Q: The target is an SCP domain-containing protein from Eutheria, or possibly one domain of it: MTMKYFLYLAAATGFLPVWIIQAKPTPVPYVPYNTLLTELATVQEEIVTVHNTLRRGVVPSASNMLKMDWSEEAAQNARMLSKQCELRESNSIKRRITNTFCGENMHLTTYPISWSSVIKIWYNESKYFKYGEQISTDDGLTIEHYTQIVWATSYLIGCGISSCPKRLATQFLYICHYCHD

The starting nanobody, numbered sequentially along its chain, is: EVQVVESGGGLVQPGGSLRLSCAASGFRTWSDGGIVAWYRQAPGNQHERVAIILSPGDTTYRDSVKGRFTISRDNAKNTGYLQMNSLKSEDTAVYYCATVGPDSESSGRPRRYWGQGTQVTVSS

Here is the predicted structure of the unmutated complex.
């Protein structure tokens, strides 16, 4: 980084080469992959608690926002689908659990981050997504992730994660299924 | 069936104002933590989002419209709005309103819907 790029920073922030962009003010901490396994009760509690906290923040307070609980049946489906290592919409039959259908949020990273971080990314995705990152969705068109989290009639949640070896790097696929009344 | 209808576009001189409306029907989007987002597309360009309002009312704007455009919604009317002030020729585009509602195929996930758009032309 030399002084010859100083004028670019002052004049045109969107034109900087990718290699010199100082990305985010606070990077998301990496965590060990084995601490993210959804078989762990502490992970299940984290996922449920973060979702219910975000859902309680949706006003007005008179809404019929159901409290979500963990579903092992939904989690088994999410774990199985995550092991396929495909970032494309799953078949709705493969998300089905006893007596209901389930929606889906997916996130793919090149480094493992906490479930709380992923869920907050989904919740805030349309506000803060930046094209400088390699794994991205369409520019601001991914508003379905937010709506899935705050969908009032969702009452069961189950999530899975997998480590996906790829030719150039290992990727991590997070999947949550949301099942409604 | 889910439908979204935009209205309020027109021809206006630079510096003028327009108020766009977005009427959503066919579901109760607003009671489920609803979203209203406004996109625009100028000829030869891709869609770009200009504003979004989330529950509980958090708003975000593209830098080029901050301070000039205001997004709002009226949950009782199931209607969203975009107040556009200090319009510039660069704001000329077809404006689309987007919301999220139930999937018509009962797949268990929310889907994005938007209408055919409303033309805004800023020219002297």
């Amino acid at each position: 980084m030399t002084m010859k790029y100083f004028l670019y920073l002052a004049a045109a922030t969107g034109f900087l080469p990718v290699w010199i962009i100082q990305a985010k003010p606070t990077p998301v901490p990496y965590v060990p992959y084995n601490t993210l396994l959804t078989e762990l009760a502490t992970v299940q509690e984290e996922i449920v608690t973060v979702h219910n906290t975000l859902r309680r923040g949706v006003v007005p307070s008179a809404s019929n926002m159901l409290k979500m609980d963990w579903s092992e049946e939904a989690a088994q489906n999410a774990r199985m689908l995550s092991k396929q290592c495909e970032l494309r919409e799953s078949n709705s039959i493969k998300r089905r659990i006893t007596n209901t259908f389930c929606g889906e949020n997916m996130h793919l990273t090149t480094y493992p981050i906490s479930w709380s971080s992923v869920i907050k990314i989904w919740y805030n995705e349309s506000k803060y997504f930046k094209y400088g990152e390699q794994i991205s969705t369409d520019d601001g068109l991914t508003i379905e992730h937010y709506t899935q989290i705050v969908w009032a009639t969702s009452y069961l949640i189950g999530c899975g994660i997998s480590s996906c070896p790829k030719r150039l790097a290992t990727q991590f696929l997070y999947i949550c299924h949301y099942c409604h009344d | 069936e889910v439908q979204v209808v935009e209205s309020g576009g027109g021809l206006v001189q630079p510096g003028g104002s327009l108020r766009l409306s977005c009427a959503a029907s066919g579901f109760r989007t607003w009671s489920d933590g609803g979203i209203v987002a406004w996109y625009r597309q100028a000829p030869g360009n891709q869609h770009e989002r200009v504003a979004i309002i989330l529950s509980p009312g958090d708003t975000t704007y593209r830098d080029s419209v901050k301070g000039r455009f205001t997004i709002s919604r009226d949950n009782a009317k199931n209607t969203g709005y975009l107040q556009m002030n200090s319009l510039k020729s660069e704001d000329t585009a077809v404006y689309y309103c987007a919301t999220v509602g139930p999937d018509s195929e009962s797949s268990g996930r929310p889907r994005r819907y938007w209408g055919q758009g409303t033309q805004v032309t800023v020219s002297s």

A: All the structures and binding changes described here are predictions, not measurements.

Q: How does R112Y, in the binder's CDR3, fare?

A: It underperforms the starting design in silico by a wide margin. Arg112 lies against target Ile143 and hydrogen-bonds through its backbone to target Glu144. With tyrosine the model finds no reliable binding arrangement, so there are no new contacts to explain the drop. The starting design remains the template, the best so far, on which replacements are made.

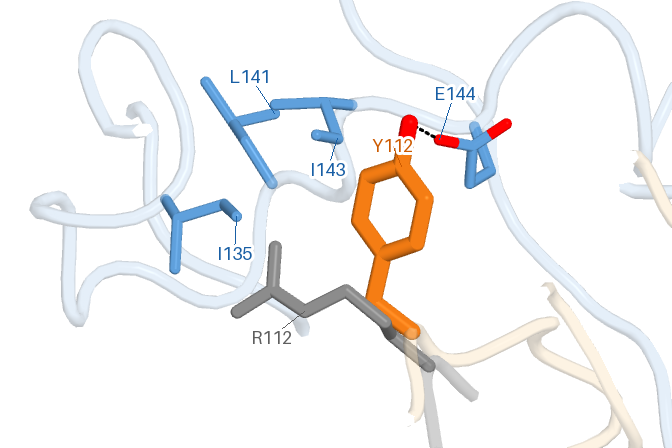
R112Y near target Ile135, Leu141, Ile143 and Glu144, with the old side chain gray, the new one orange and target residues blue. Each close-up shows one of several predicted models, with close polar atoms joined by dashes; the text follows the consensus of the predictions, so the two can differ.

Q: What about L54W in CDR2?

A: This design is less likely to bind, by the model. Leu54 rests against target Lys127 and Tyr146, whereas the tryptophan version cannot be placed with confidence. The much larger ring may not fit where leucine does.

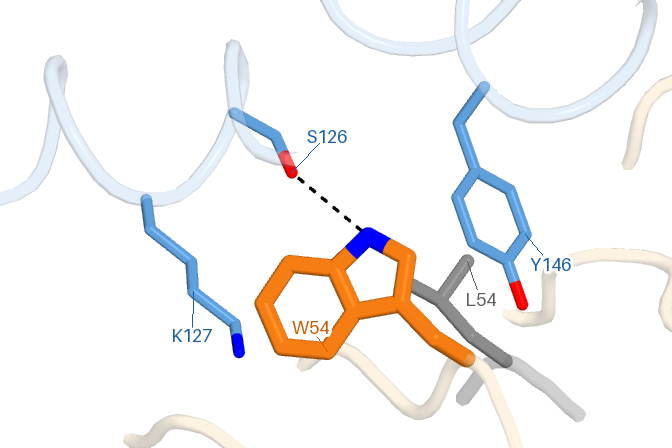
L54W beside target Ser126, Lys127 and Tyr146.

Q: What does D32Y do in CDR1?

A: It outperforms the template in silico. Asp32 only grazes target Val150, Trp151 and Ala152, while Tyr32 packs against Trp151. An aromatic ring plausibly suits this nonpolar patch better than a carboxylate, which is costly to take out of water. Binder Ser31 also gains a backbone hydrogen bond with target Ala152. D32Y joins the template.

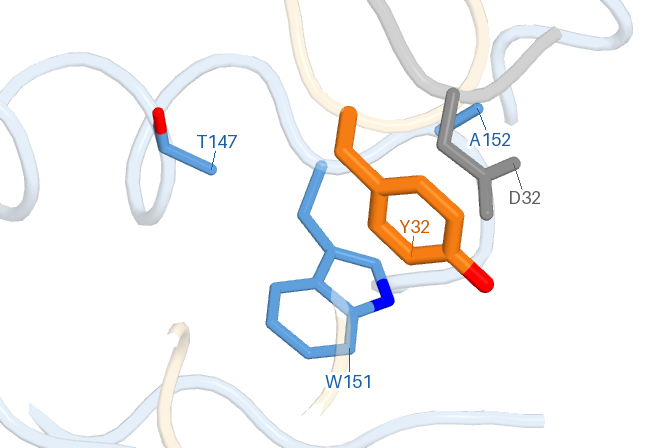
D32Y with target Thr147, Trp151 and Ala152.

Q: And G33V+I35Y, both in CDR1?

A: The pair is far inferior by the score. In the template, Gly33 brushes target Tyr146 and Val150, and Ile35 sits against target Ile143 and Tyr146. The new design has no dependable pose. Both replacements add bulk near the same target helix, so crowding is possible, but neither can be singled out.

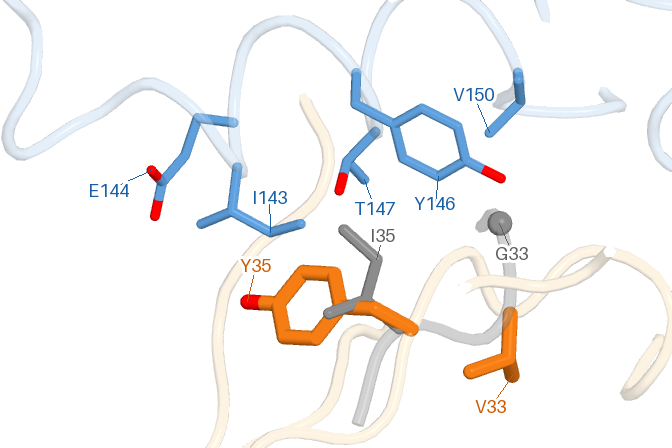
G33V+I35Y with target Ile143, Glu144, Tyr146, Thr147 and Val150.

Q: What happens with P110S in CDR3?

A: Binding becomes much less likely, by the model. Pro110 nestles among target Glu144, Thr147, Gln148 and Trp151, and with serine the complex is too uncertain to interpret. Proline offers a nonpolar ring and restricts the backbone, and a small polar residue probably substitutes for neither role.

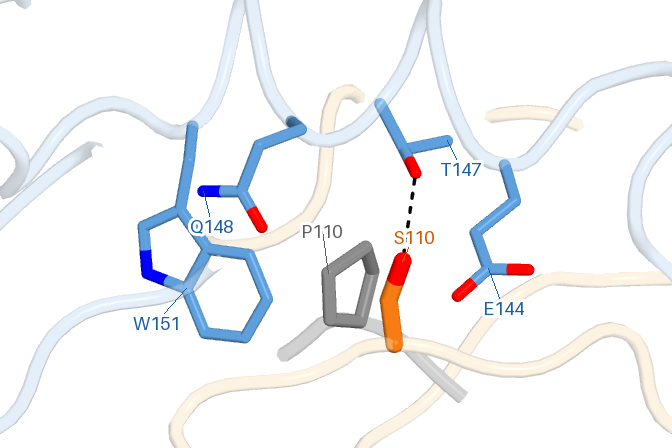
P110S among target Glu144, Thr147, Gln148 and Trp151.

Q: How about Y32S+P56W, spanning CDR1 and CDR2?

A: This design underperforms in silico. Ser32 makes a backbone hydrogen bond with target Ala152 but gives up tyrosine's packing against Trp151. Pro56 hardly reaches target Tyr123 and Tyr146, whereas Trp56 lies on target Val58, Val59 and Met65. Binder Ser31 and Arg49 lose hydrogen bonds. The new hydrophobic contact may not repay those losses, though the two replacements cannot be judged separately.

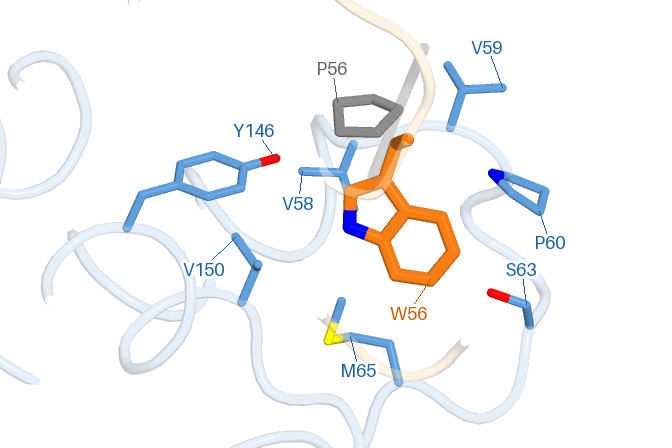
P56W near target Val58, Val59, Met65 and Tyr146, with the old binder laid onto the new pose.

Q: What comes of P56N+R112Y?

A: By the score, it is greatly inferior. Asn56 reaches target Val58. Arg112, which in this template forms a salt bridge with target Asp139 and leans on Ile143, gives way to a tyrosine against target Gly140. The pose shifts, and binder Ile35 loses contact with target Tyr146. The earlier R112Y result makes tyrosine a suspect, without clearing asparagine.

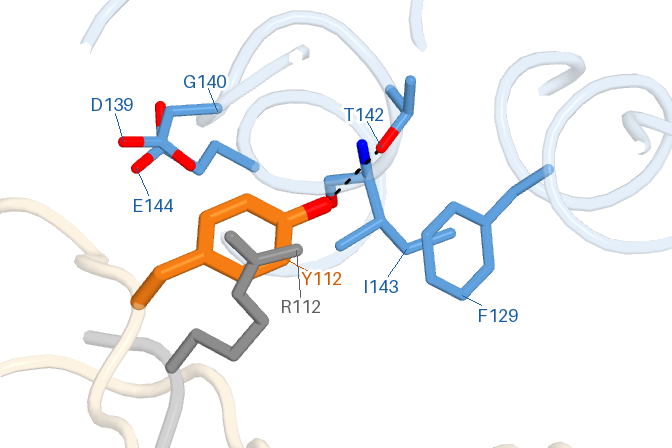
R112Y near target Asp139, Gly140, Ile143 and Glu144.

Q: And L54F+R109Y, in CDR2 and CDR3?

A: That design is far less likely to bind, by the model. It removes Leu54 from target Lys127 and Tyr146, along with Arg109, which pairs with target Glu89 and lies against Arg95 and Gly103. No trustworthy pose emerges for the two aromatic rings. Tyrosine cannot keep the salt bridge and phenylalanine may fit poorly, but their shares are unknown.

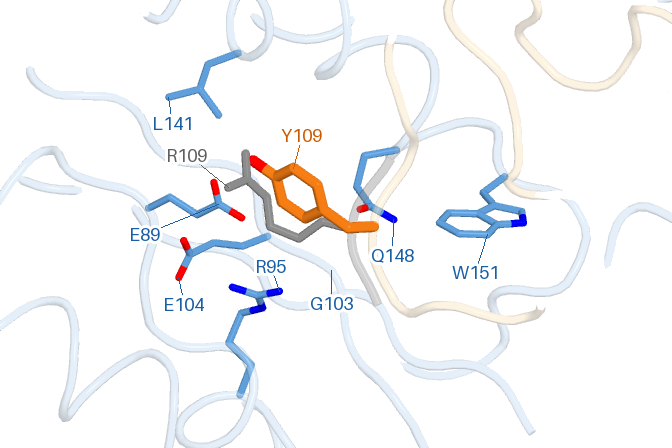
R109Y with target Glu89, Arg95, Gly103 and Glu104.

Q: How does S31I in CDR1 compare?

A: It underperforms heavily in silico. Ser31 has a backbone hydrogen bond with target Ala152, which Ile31 trades for packing against Trp151. Further off, binder Ile35 moves from target Ile143 to Thr147, and binder Pro110 loses target Glu144. The branched side chain may disturb how the loop sits, outweighing its added nonpolar contact.

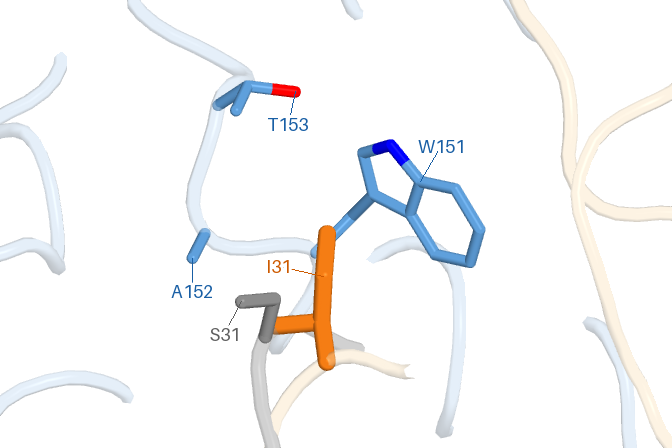
S31I beside target Trp151, Ala152 and Thr153.

Q: What about I35V+D103P, in CDR1 and CDR3?

A: The combination is superior by the score. Val35 keeps isoleucine's contacts with target Ile143 and Tyr146. Binder Asp103 has no consistent partner, but Pro103 settles against target Phe101, Trp151 and His180. The pose shifts: binder Glu105 meets target Phe101, binder Ser106 hydrogen-bonds to target Ser92, and binder Arg109 exchanges its Glu89 salt bridge for a hydrogen bond to the target's Glu104 backbone.

Proline's ring plausibly suits those aromatic neighbours, though the smaller valine could also help the binder reseat. Both replacements enter the template.

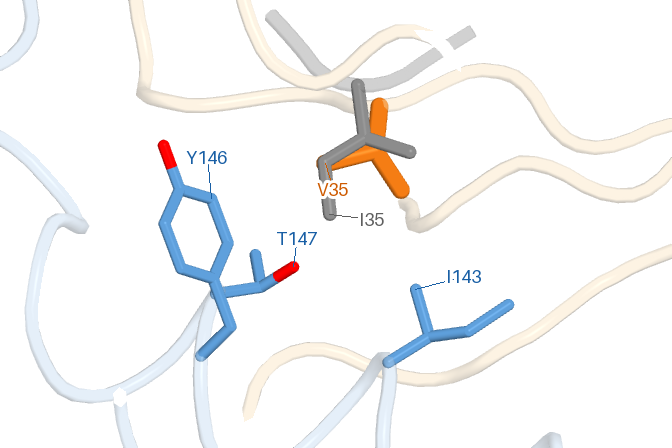
I35V against target Ile143, Tyr146 and Thr147.

Q: What does P110A do to this template?

A: It makes binding less likely, by the model. Pro110 touches target Thr147, Gln148 and Trp151, and alanine retains only Thr147. Binder Pro103 also loses target Phe101, although Arg109 regains its salt bridge. Taken with the serine result, this suggests that the proline ring itself matters.

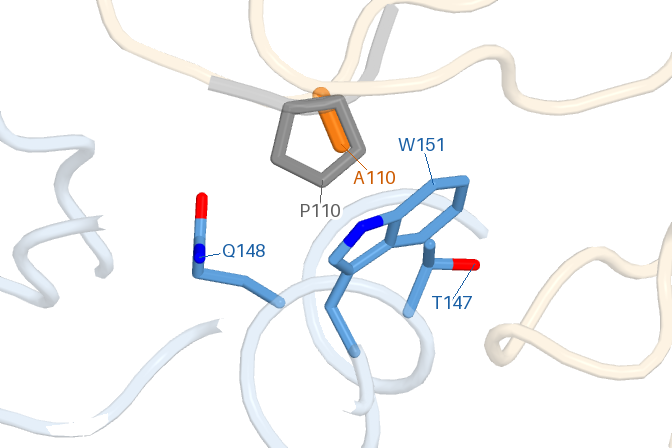
P110A with target Thr147, Gln148 and Trp151.

Q: How does R112Y behave on the current template?

A: It is inferior by the score. Here Arg112 contacts target Gly140 and Glu144, with a backbone hydrogen bond to the latter. Tyr112 loses that bond but spreads over target Asp139, Leu141, Ile143, Glu144 and Thr147, hydrogen-bonding to Thr147. Contacts elsewhere are both gained and lost, and they do not clearly explain the decline.

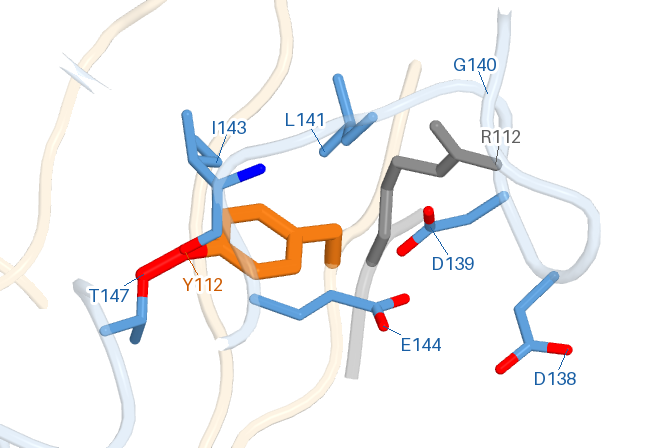
R112Y among target Asp139, Leu141, Ile143, Glu144 and Thr147.

Q: What about T60K in CDR2?

A: In silico, it underperforms sharply. Thr60 rests on target Phe129, whereas Lys60 lies against target Lys127. Bringing two positive side chains together is a likely penalty. Binder Arg62 also loses its contact with Phe129, and binder Arg111 its salt bridge with target Glu144.

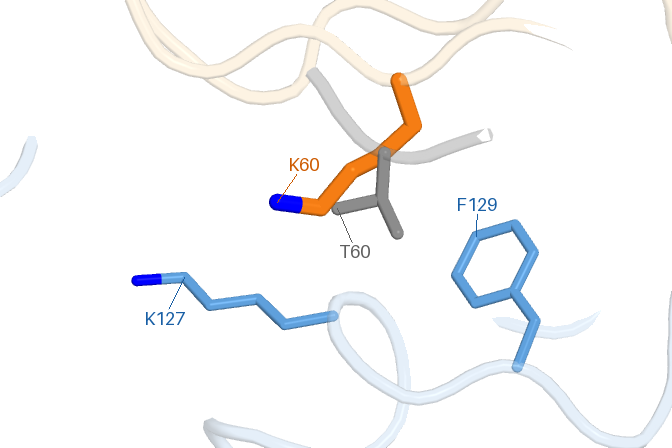
T60K beside target Lys127 and Phe129.

Q: And V100A+R112T, both in CDR3?

A: The design is about level with the template by the score, and is not carried forward. Ala100 keeps valine's contact with target Thr147 but loses Ile143. Thr112 preserves the backbone hydrogen bond to target Glu144 and also bonds to it through its hydroxyl. Arginine therefore seems dispensable in this pairing, although one replacement could be offsetting the other.

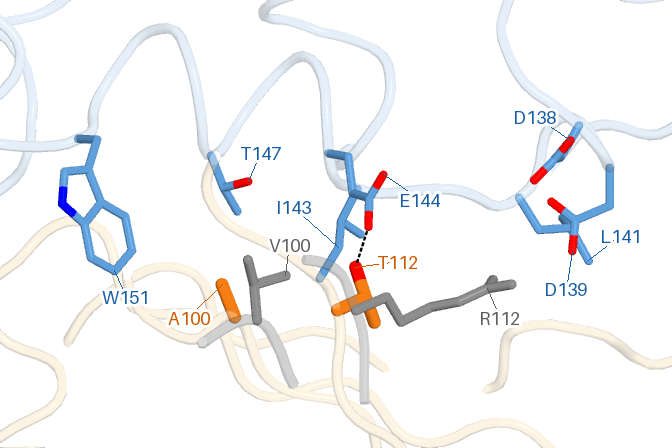
V100A+R112T near target Asp139, Ile143, Glu144 and Thr147.

Q: What is the effect of S104M in CDR3?

A: The design is less likely to bind, by the model. Ser104 only skims target Phe101, and methionine finds no lasting partner. Binder Pro103 loses Phe101, while binder Arg109 loses hydrogen bonds to target Asn105 and Glu144. The effect may be indirect, through the shape of the loop.

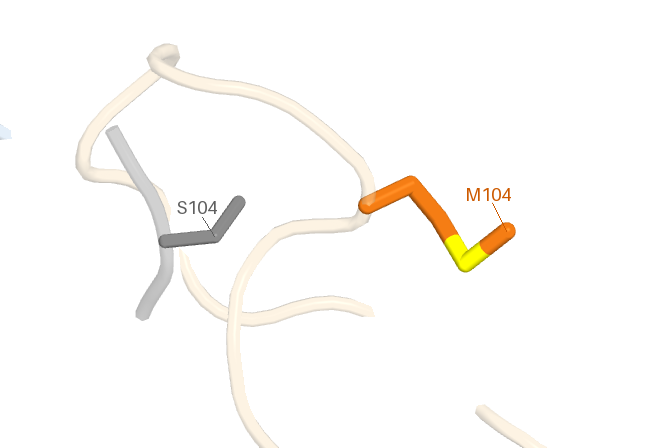
S104M with the old binder laid onto the new pose and no target residue close enough to draw.

Q: How does Y61M+G108L, in CDR2 and CDR3, turn out?

A: It is markedly inferior by the score. Binder residue 61 scarcely meets target Phe129 in either form. Gly108 hydrogen-bonds through its backbone to target Gly103 and His180, and Leu108 gives up both bonds to lie on target Phe101. Binder Pro103 and Glu105 lose their hold on that ring. Leucine may prevent the close backbone approach that glycine allows, though its effect is not isolated.

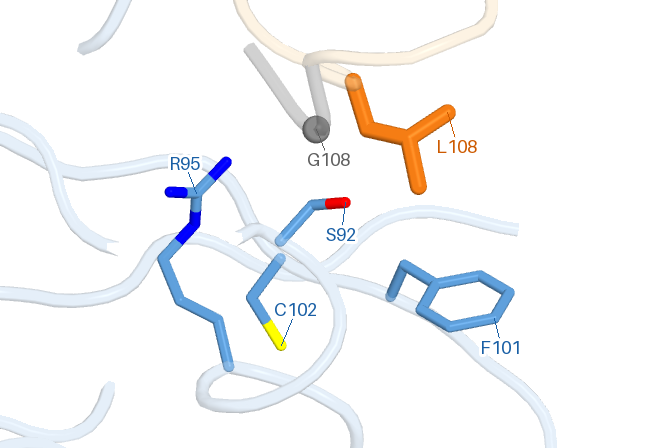
G108L near target Ser92, Arg95, Phe101 and Cys102.

Q: What happens with T60Y?

A: This design outperforms the template in silico. Threonine contacts target Phe129, while Tyr60 spans both Phe129 and Lys127. A neutral ring can probably lie along the lysine's carbon chain without the repulsion suspected for T60K. Elsewhere, binder Phe27 gains contact with target Trp151 as Pro102 loses it, and binder Tyr32 adds a backbone hydrogen bond with target Ala152. T60Y is kept.

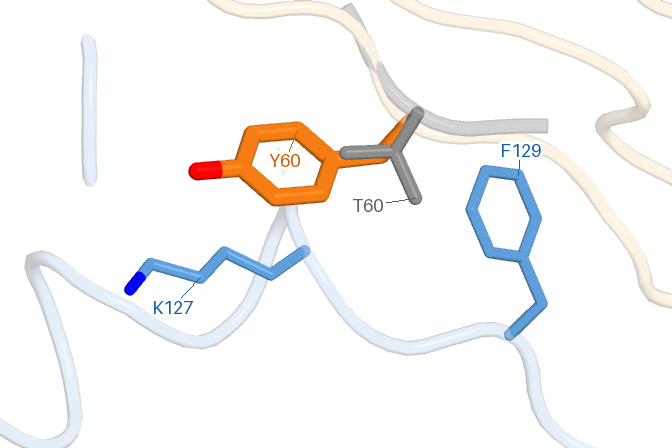
T60Y beside target Lys127 and Phe129.

Q: And Y32F in CDR1?

A: Binding is about as likely as before, by the model. Both rings lie against target Trp151, Ala152 and Thr153, and both residues make the backbone hydrogen bond with Ala152. The hydroxyl appears to add little. The template retains tyrosine.

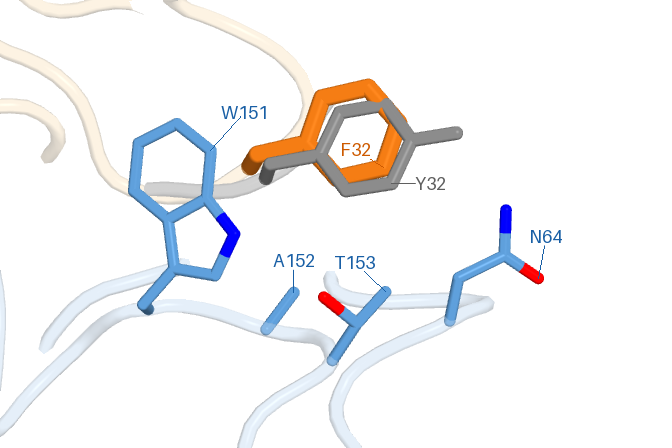
Y32F with target Asn64, Trp151, Ala152 and Thr153.

Q: Which design is best overall?

A: It carries D32Y+I35V+T60Y+D103P, is far superior to the start by the score, and has a confidently predicted interface. Its sequence is: EVQVVESGGGLVQPGGSLRLSCAASGFRTWSYGGVVAWYRQAPGNQHERVAIILSPGDTYYRDSVKGRFTISRDNAKNTGYLQMNSLKSEDTAVYYCATVGPPSESSGRPRRYWGQGTQVTVSS

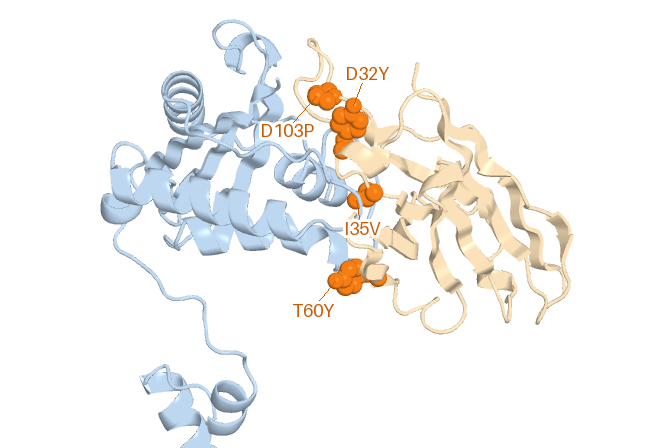
The whole final complex, with the target pale blue, the binder pale orange and side chains that differ from the start as orange spheres.

Q: What does this target want from a binder?

A: The predictions favor rings around target Trp151 and Phe101: tyrosine or phenylalanine at binder position 32, proline at 110, and proline at 103, whose support comes jointly with Val35. On the helix bearing target Ile143, Tyr146 and Thr147, they favor modest aliphatic side chains, as in binder Val35, Leu54 and Val100. At binder position 60, they prefer a neutral aromatic residue reaching target Lys127 and Phe129.

Polar contacts complete the modelled interface. Binder Gly108 pairs its backbone with target Gly103, and binder Arg109 forms salt bridges with target Glu89 and Glu144. In the framework, binder Arg49 bridges to target Glu133 and hydrogen-bonds to the backbone of target Ser126 and Tyr128.

In the binder, the predictions argue against lysine at 60, tyrosine at 112, tryptophan at 54, isoleucine at 31, methionine at 104, and serine or alanine at 110. Enlarging Gly33 or Gly108 also looks risky, though that evidence comes only from paired replacements. Extra packing appears to help when the surrounding contacts stay largely in place or find substitutes.